Mutational analysis of a minibinder against a bacterial nuclease domain protein

The target was the bacterial Phage-Barnase-EndoU-ColicinE5/D-RelE like nuclease 3 domain-containing protein.

Target sequence, possibly a single domain: MANQKELVGILNAQIIEYFNLSTNFVYIGEQNKEHIKNKHYEDYSKYYGYISEIINSPDYFGKNPLDNSIELVKEFRVDGTNYVKVALRISNSGVLFARTLYKLNSSKFLYQLSKGDYLEIQK

Starting binder sequence: SDERERERRRLQGIERALDEIWAILDRALDSGIAQLHEAEGAGDARRAARIARMLDVLFMAFRQTQIDLDDTMDRISAL

Predicted structure:
């Protein structure tokens, strides 16, 4: 079964406005899920079930300056403080896809946050 | 098809190499941030500035590697 996609989240208005997006629906393909599972097994086991929560209700967001991909980050306080990222890309047909999910190294994320690579979502 | 399967194996090899590069950069960034904090704590402003410039380069390489991984996965998915 090739090219199946699954709806996994709906972006909030702050993200839509900031990035000037034409759609708020986010999908994931089966190969992206398998990649996360195979390459980030520990993170998949702990956090993939939260992918919709990360997309719907992130704590931070940013843009990769090299390719303009959208990065959404949520803070989890389970066994300490952890930051989990979902990276989104817009396909050639205008569809938003979650491409990967993994836990960030906290010191690396906090360094990037201090530099303004990520912004805090206003609640 | 045999051609599609050869291309899949080729792309998977590239993906594995990019994963290894990603892991090296991930560790180098951890080490660099720790060294930056140490230099700042010691008041060594010249060393801190050198480390910060190195970190800028490493983060750009890290981001490019993530992009290349995403692109490789897209090409595999399209087979």
């Amino acid at each position: 079964m090739a090219n199946q996609k699954e709806l996994v989240g709906i972006l909030n208005a702050q993200i839509i406005e900031y990035f000037n997006l034409s759609t708020n629906f986010v999908y994931i393909g089966e190969q992206n899920k398998e990649h996360i599972k195979n390459k980030h097994y520990e993170d998949y086991s702990k956090y993939y079930g939260y992918i919709s929560e990360i997309i719907n209700s992130p704590d931070y967001f940013g843009k990769n300056p090299l390719d303009n991909s959208i990065e959404l980050v949520k803070e989890f306080r389970v066994d300490g403080t952890n930051y989990v990222k979902v990276a989104l890309r817009i396909s050639n047909s205008g569809v938003l896809f979650a491409r990967t999910l993994y836990k960030l190294n906290s010191s690396k994320f906090l360094y990037q946050l201090s530099k303004g690579d990520y912004l805090e979502i206003q609640k | 098809s045999d051609e599609r399967e050869r291309e899949r194996r080729r792309l998977q090899g590239i993906e594995r190499a990019l994963d290894e590069i990603w892991a090296i950069l991930d560790r180098a960034l951890d080490s660099g941030i720790a060294q930056l904090h140490e230099a700042e704590g010691a008041g060594d402003a010249r060393r801190a500035a050198r480390i910060a410039r190195m970190l800028d380069v490493l983060f750009m390489a890290f981001r490019q590697t993530q992009i290349d991984l995403d692109d490789t996965m897209d090409r595999i998915s399209a087979l």

All structures and binding effects described here are computed predictions, not experimental findings.

1. Once L36->K and A52->L were introduced into the starting binder, it was predicted to bind more loosely. Binder L36, on helix 1, had rested against target Y111, while A52, on helix 2, had only grazed it. The variant could not be placed on the target reliably, so its contacts were unknown. A charged lysine may have been a poor substitute for leucine beside the ring, but neither mutation was tested alone. The starting binder remained the working design.

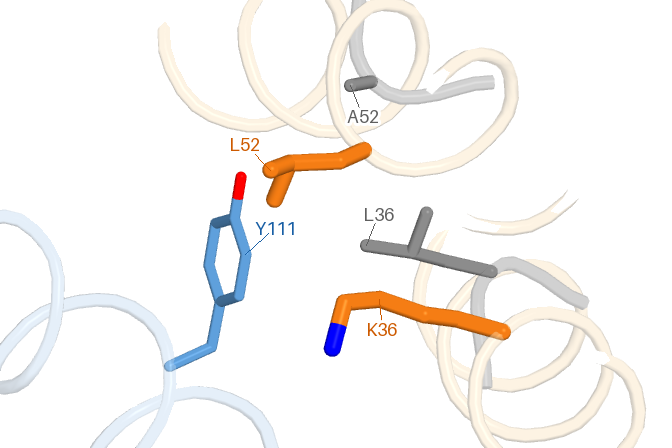
Binder mutations L36->K and A52->L near target Y111, with old side chains in gray, new ones in orange and the target in blue. Throughout, dashed lines are the polar contacts of just the one model drawn; a bond that most other predictions lack is treated as absent in the text.

2. L36->F pushed predicted binding sharply upward. Like the leucine before it, binder F36 lay against target Y111, and its broader aromatic face probably covered the tyrosine more fully. Elsewhere, binder D19 ceased to pack against target K39. The mutation entered the working design.

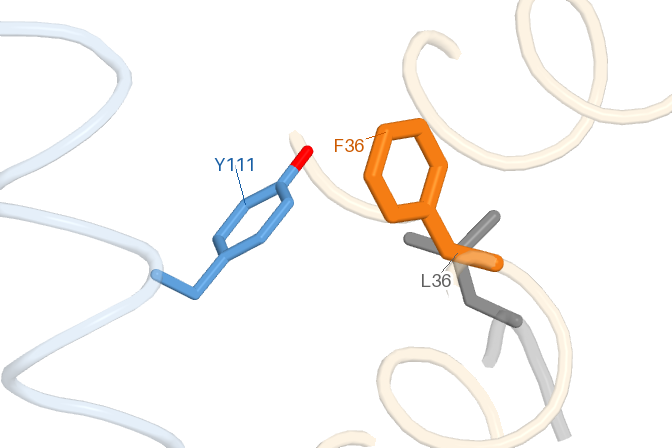
Binder mutation L36->F beside target Y111.

3. The D70->L variant was predicted to bind better and became the working design. On helix 2, binder D70 had scarcely reached target H35 and R99, whereas L70 settled against R99 and T100. Binder R63 also gained a salt bridge to target E71. Arginine and threonine both carry nonpolar carbon groups, which may explain why leucine suited a site next to a positive charge.

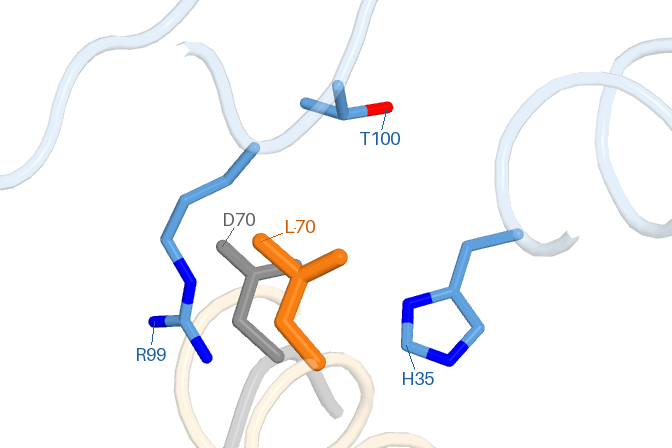
Binder mutation D70->L with target H35, R99 and T100.

4. Bearing D26->W, the binder was predicted to bind far less strongly. Binder D26, on helix 1, had held target K108 through a salt bridge and a backbone hydrogen bond. Tryptophan replaced these with packing against target Y102, L104, N105 and K108, and binder D30 lost its own salt bridge to K108. The bulky ring probably left the lysine's charge poorly compensated, a cost that new contacts here and elsewhere did not repay. The mutation was discarded.

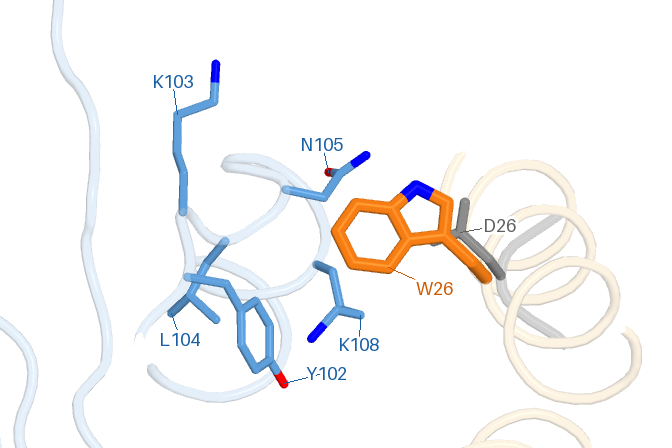
Binder mutation D26->W with target Y102, K103, L104, N105 and K108.

5. Once F59->M, Q64->V and S77->A were in place, the modelled binder held the target much more loosely. All three positions, on helix 2, lost contact. Binder F59 had spanned target K108, Y111 and Q112, but M59 reached only Q112. Binder V64 merely brushed target L66, against which Q64 had packed, and A77 gave up the serine's contact with target Q31. Loss of the aromatic ring was a plausible cause, although the trial did not isolate it. None of the mutations was kept.

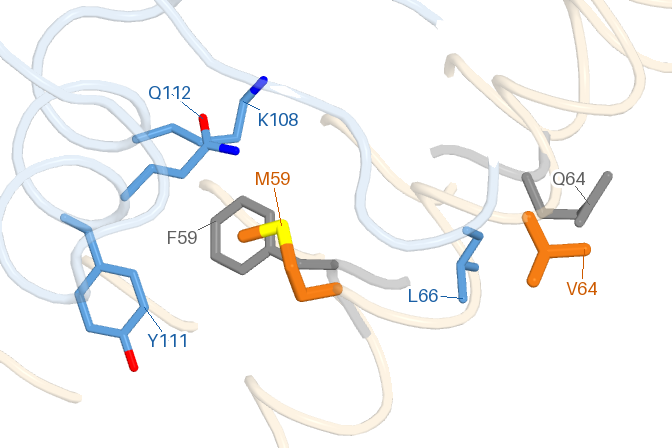
Binder mutations F59->M and Q64->V with target L66, K108, Y111 and Q112.

6. L70->Q moved predicted binding downward. Glutamine preserved the leucine's contact with target R99 but not that with T100, and the salt bridge from binder R63 to target E71 disappeared. The result supported the inference that this site preferred a nonpolar side chain. The working design retained L70.

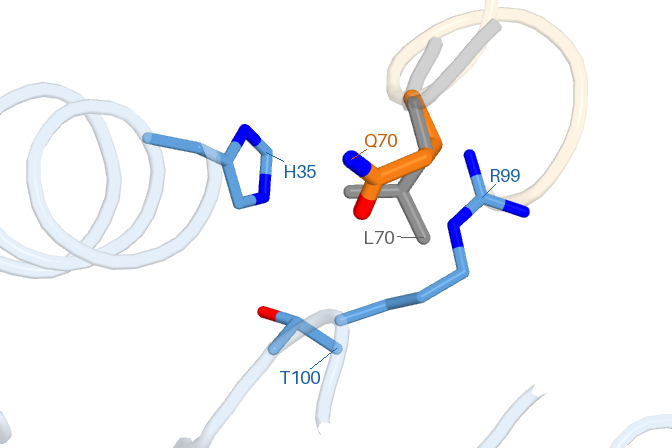
Binder mutation L70->Q with target H35, R99 and T100.

7. The variant combining F59->A, L70->W and D74->H was predicted to bind far worse and was dropped. It replaced the binder's ring against target K108, Y111 and Q112, its leucine against target R99 and T100, and an aspartate paired with R99. No dependable model of the complex emerged, so the loss could not be traced to particular contacts or to any one mutation.

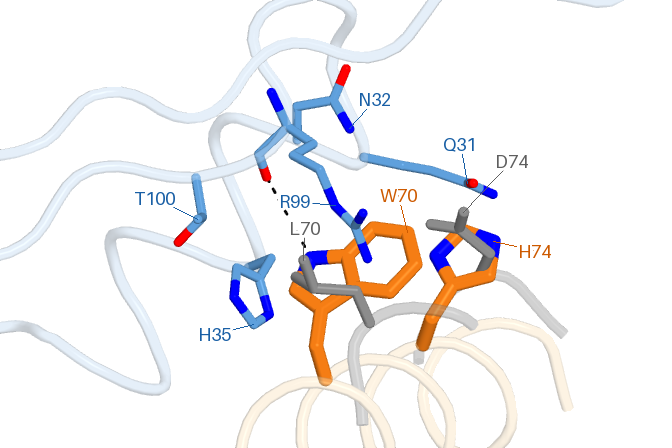
Binder mutations L70->W and D74->H with target Q31, N32, H35, R99 and T100.

8. Bearing W22->E, D26->S and F62->E, the binder was predicted to bind more strongly. Binder F62, on helix 2, had hardly met target K108, whereas E62 formed a salt bridge with it. Binder S26 hydrogen-bonded to the same lysine, while the salt bridges from D26 and D30 were lost. Neither residue at binder position 22 made lasting contact in this comparison. The rearranged polar groups may have suited K108 better, but no single mutation could be credited. All three joined the working design.

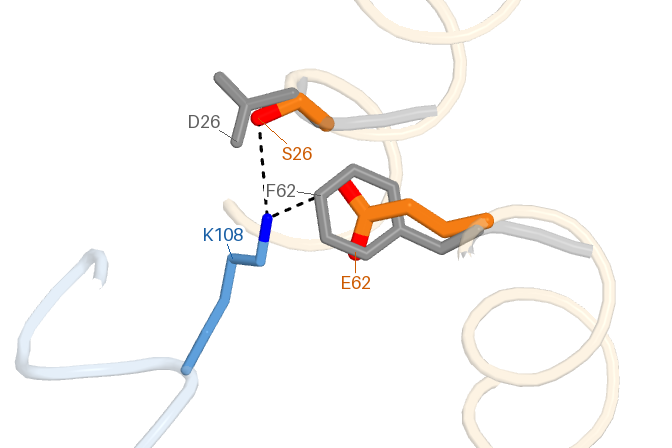
Binder mutations D26->S and F62->E around target K108.

9. Once I67->R was made, the binder was expected to hold the target more loosely. Binder I67, on helix 2, had lain against the target loop residues L66 and D67. Arginine kept only the D67 contact and formed no salt bridge with it, despite their opposite charges. Lost hydrophobic packing on L66 probably outweighed a new backbone hydrogen bond between binder L70 and target R99. Isoleucine was retained.

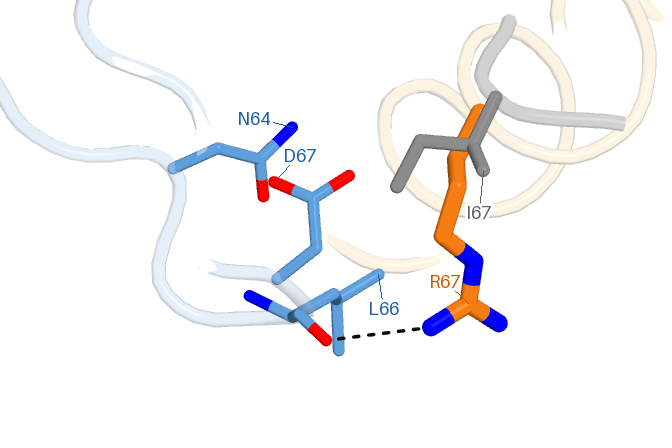
Binder mutation I67->R with target N64, L66 and D67.

10. E62->D left predicted binding essentially where it was. Aspartate, shorter by one methylene group, lost the salt bridge to target K108 and found no stable partner, while binder Q66 gained a hydrogen bond to target Y102. Either that bond compensated or the salt bridge had contributed little. The working design kept E62.

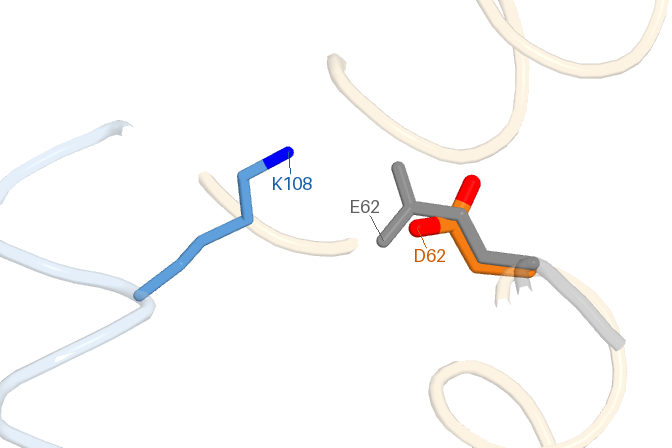
Binder mutation E62->D near target K108.

11. The L70->E variant bound worse in the prediction and was set aside. Glutamate exchanged the leucine's packing against target R99 and T100 for a salt bridge to target R89. Binder D71 also lost its salt bridge to R99, and binder M73 and S77 lost their hydrogen bonds to target H35. As with aspartate and glutamine, a polar side chain seemed unable to match the fit of leucine.

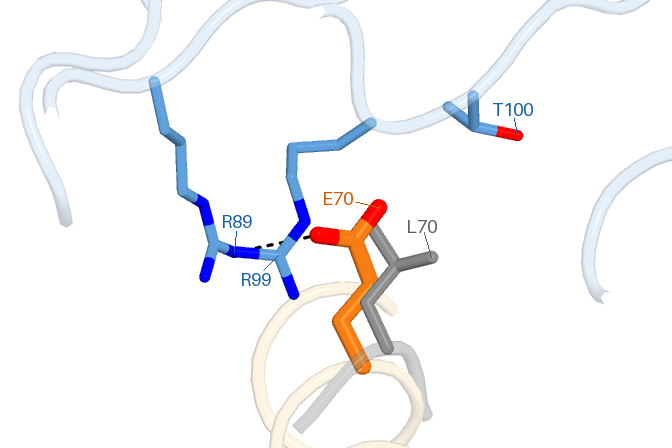
Binder mutation L70->E with target R89, R99 and T100.

12. Bearing D30->V, A52->E and S77->D, the binder had about the same predicted affinity. Binder position 30, on helix 1, traded a hydrogen bond to target N105 for packing against target K108, and position 77 traded one to target H35 for packing against target Q31. Binder E52 took over the salt bridge to target K115 from D56, while binder M60 lost contact with target P65 and L66. Gains and losses may have cancelled, and the working design was unchanged.

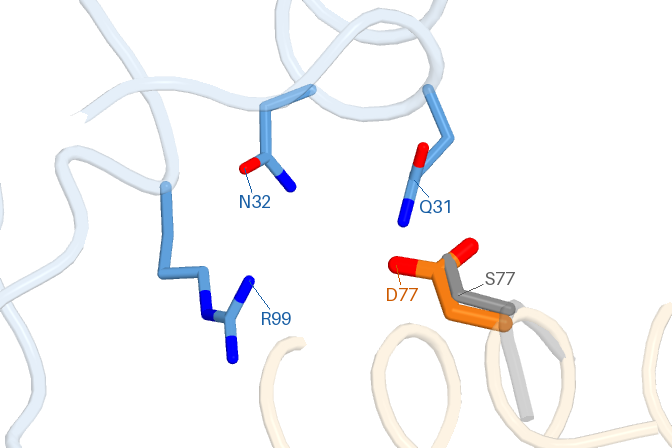
Binder mutation S77->D with target Q31, N32 and R99, the old binder superimposed on the new pose.

13. Once F36->M and S77->Q were introduced, the binder was predicted to bind much more loosely. Binder M36 still touched target Y111. Binder Q77 lay against target Q31 in place of the serine's hydrogen bond to target H35, and binder M73 lost its backbone hydrogen bond to H35. Given trial 2, removal of the aromatic ring was the likelier cause, although the changes near H35 could have contributed. Both mutations were rejected.

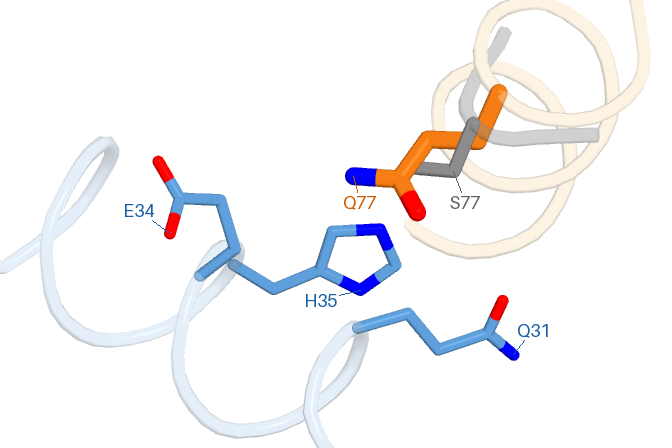
Binder mutation S77->Q with target Q31, E34 and H35.

14. Together, D30->V and M73->S pushed computed binding upward. Binder V30 again leaned on target K108 at the expense of the hydrogen bond to target N105. On helix 2, S73 packed against and hydrogen-bonded to target H35, much as methionine had, but no longer reached target K39. Binder L70 gained contact with H35, while S77 lost its hydrogen bond there. Because V30 had also appeared in the neutral trial 12, the smaller serine may have helped, but neither trial isolated a mutation. Both were carried into the working design.

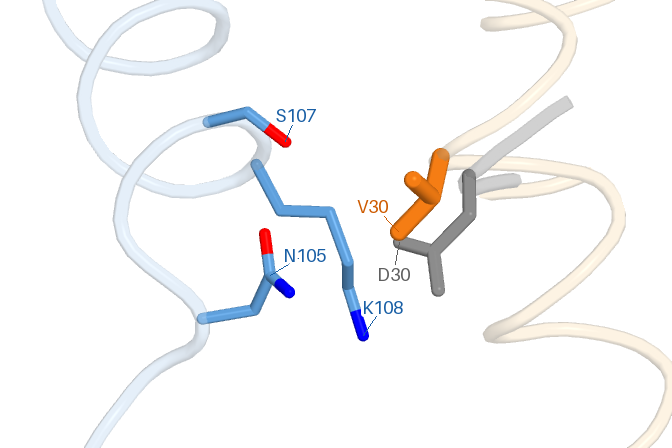
Binder mutation D30->V with target N105, S107 and K108.

15. The variant with I33->Q and L55->F was predicted to bind far worse and was not kept. Binder I33, on helix 1, had contacted target K108 and Y111, whereas Q33 contacted S107 and Y111. On helix 2, binder F55 met Y111 just as leucine had. These modest shifts did not explain so large a loss. A polar amide in a hydrophobic cluster, or crowding by the added ring, may have been responsible.

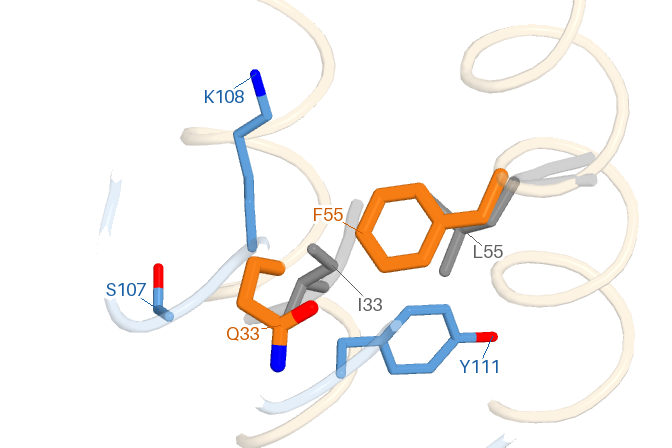
Binder mutations I33->Q and L55->F with target S107, K108 and Y111.

16. Bearing R63->N, the binder bound with roughly unchanged predicted strength. Binder R63, on helix 2, had stretched along target N64 and P65 and formed a salt bridge with target E71. Asparagine instead hydrogen-bonded to target N64 and touched L66, while binder M60 lost contact with target P65. The new loop contacts apparently served about as well as the old arrangement. The working design kept R63.

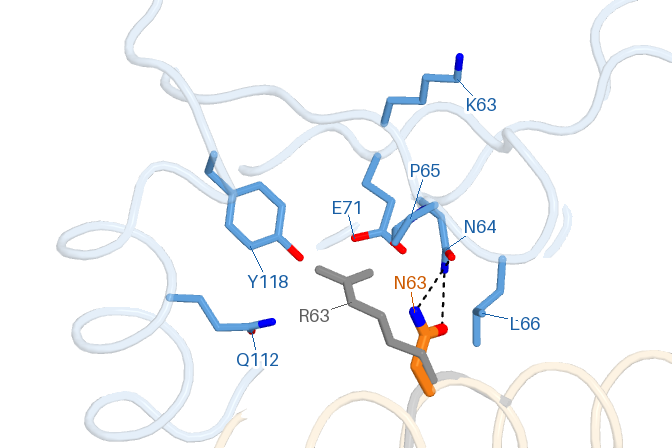
Binder mutation R63->N with target residues including N64, P65, L66 and E71.

The best design was that of trial 14, which carried W22->E, D26->S, D30->V, L36->F, F62->E, D70->L and M73->S. It was predicted to bind far better than the starting binder, and its interface was modelled with confidence.

Final binder sequence: SDERERERRRLQGIERALDEIEAILSRALVSGIAQFHEAEGAGDARRAARIARMLDVLFMAERQTQIDLLDTSDRISAL

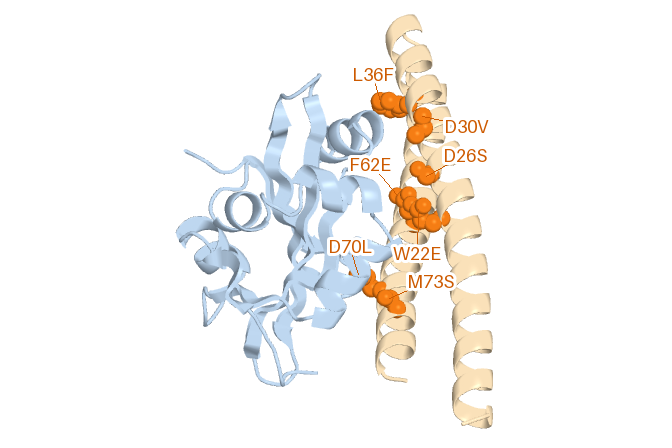
The final complex, with the target in pale blue, the binder in pale orange and side chains that differ from the start as orange spheres.

The predictions chiefly favored hydrophobic cover for the target helix bearing K108, Y111 and Q112, supplied by binder L29, V30, I33, F36, L55 and F59. Phenylalanine at position 36 gave the only large gain. Variants that removed the ring at 36 or 59, or combined a polar residue at 33 with a larger one at 55, fared far worse, although each contained several mutations. Around the charged end of target K108, the favored binders had a small polar residue at 26, and either glutamate or aspartate served at 62.

Along binder helix 2, the predictions favored aliphatic side chains at 67, against target L66, and at 70, against target H35, R99 and T100. Serine was accommodated at binder position 73 beside H35, and position 63 accepted arginine or asparagine. Binder E15 and D19 paired with target K39, D56 with target K115, and D71 and D74 with target R99, though none of these acids was tested alone. The substitutions to avoid, by these predictions, were tryptophan at 26 and polar or charged residues at 67 and 70, even where the target offered an opposite charge nearby.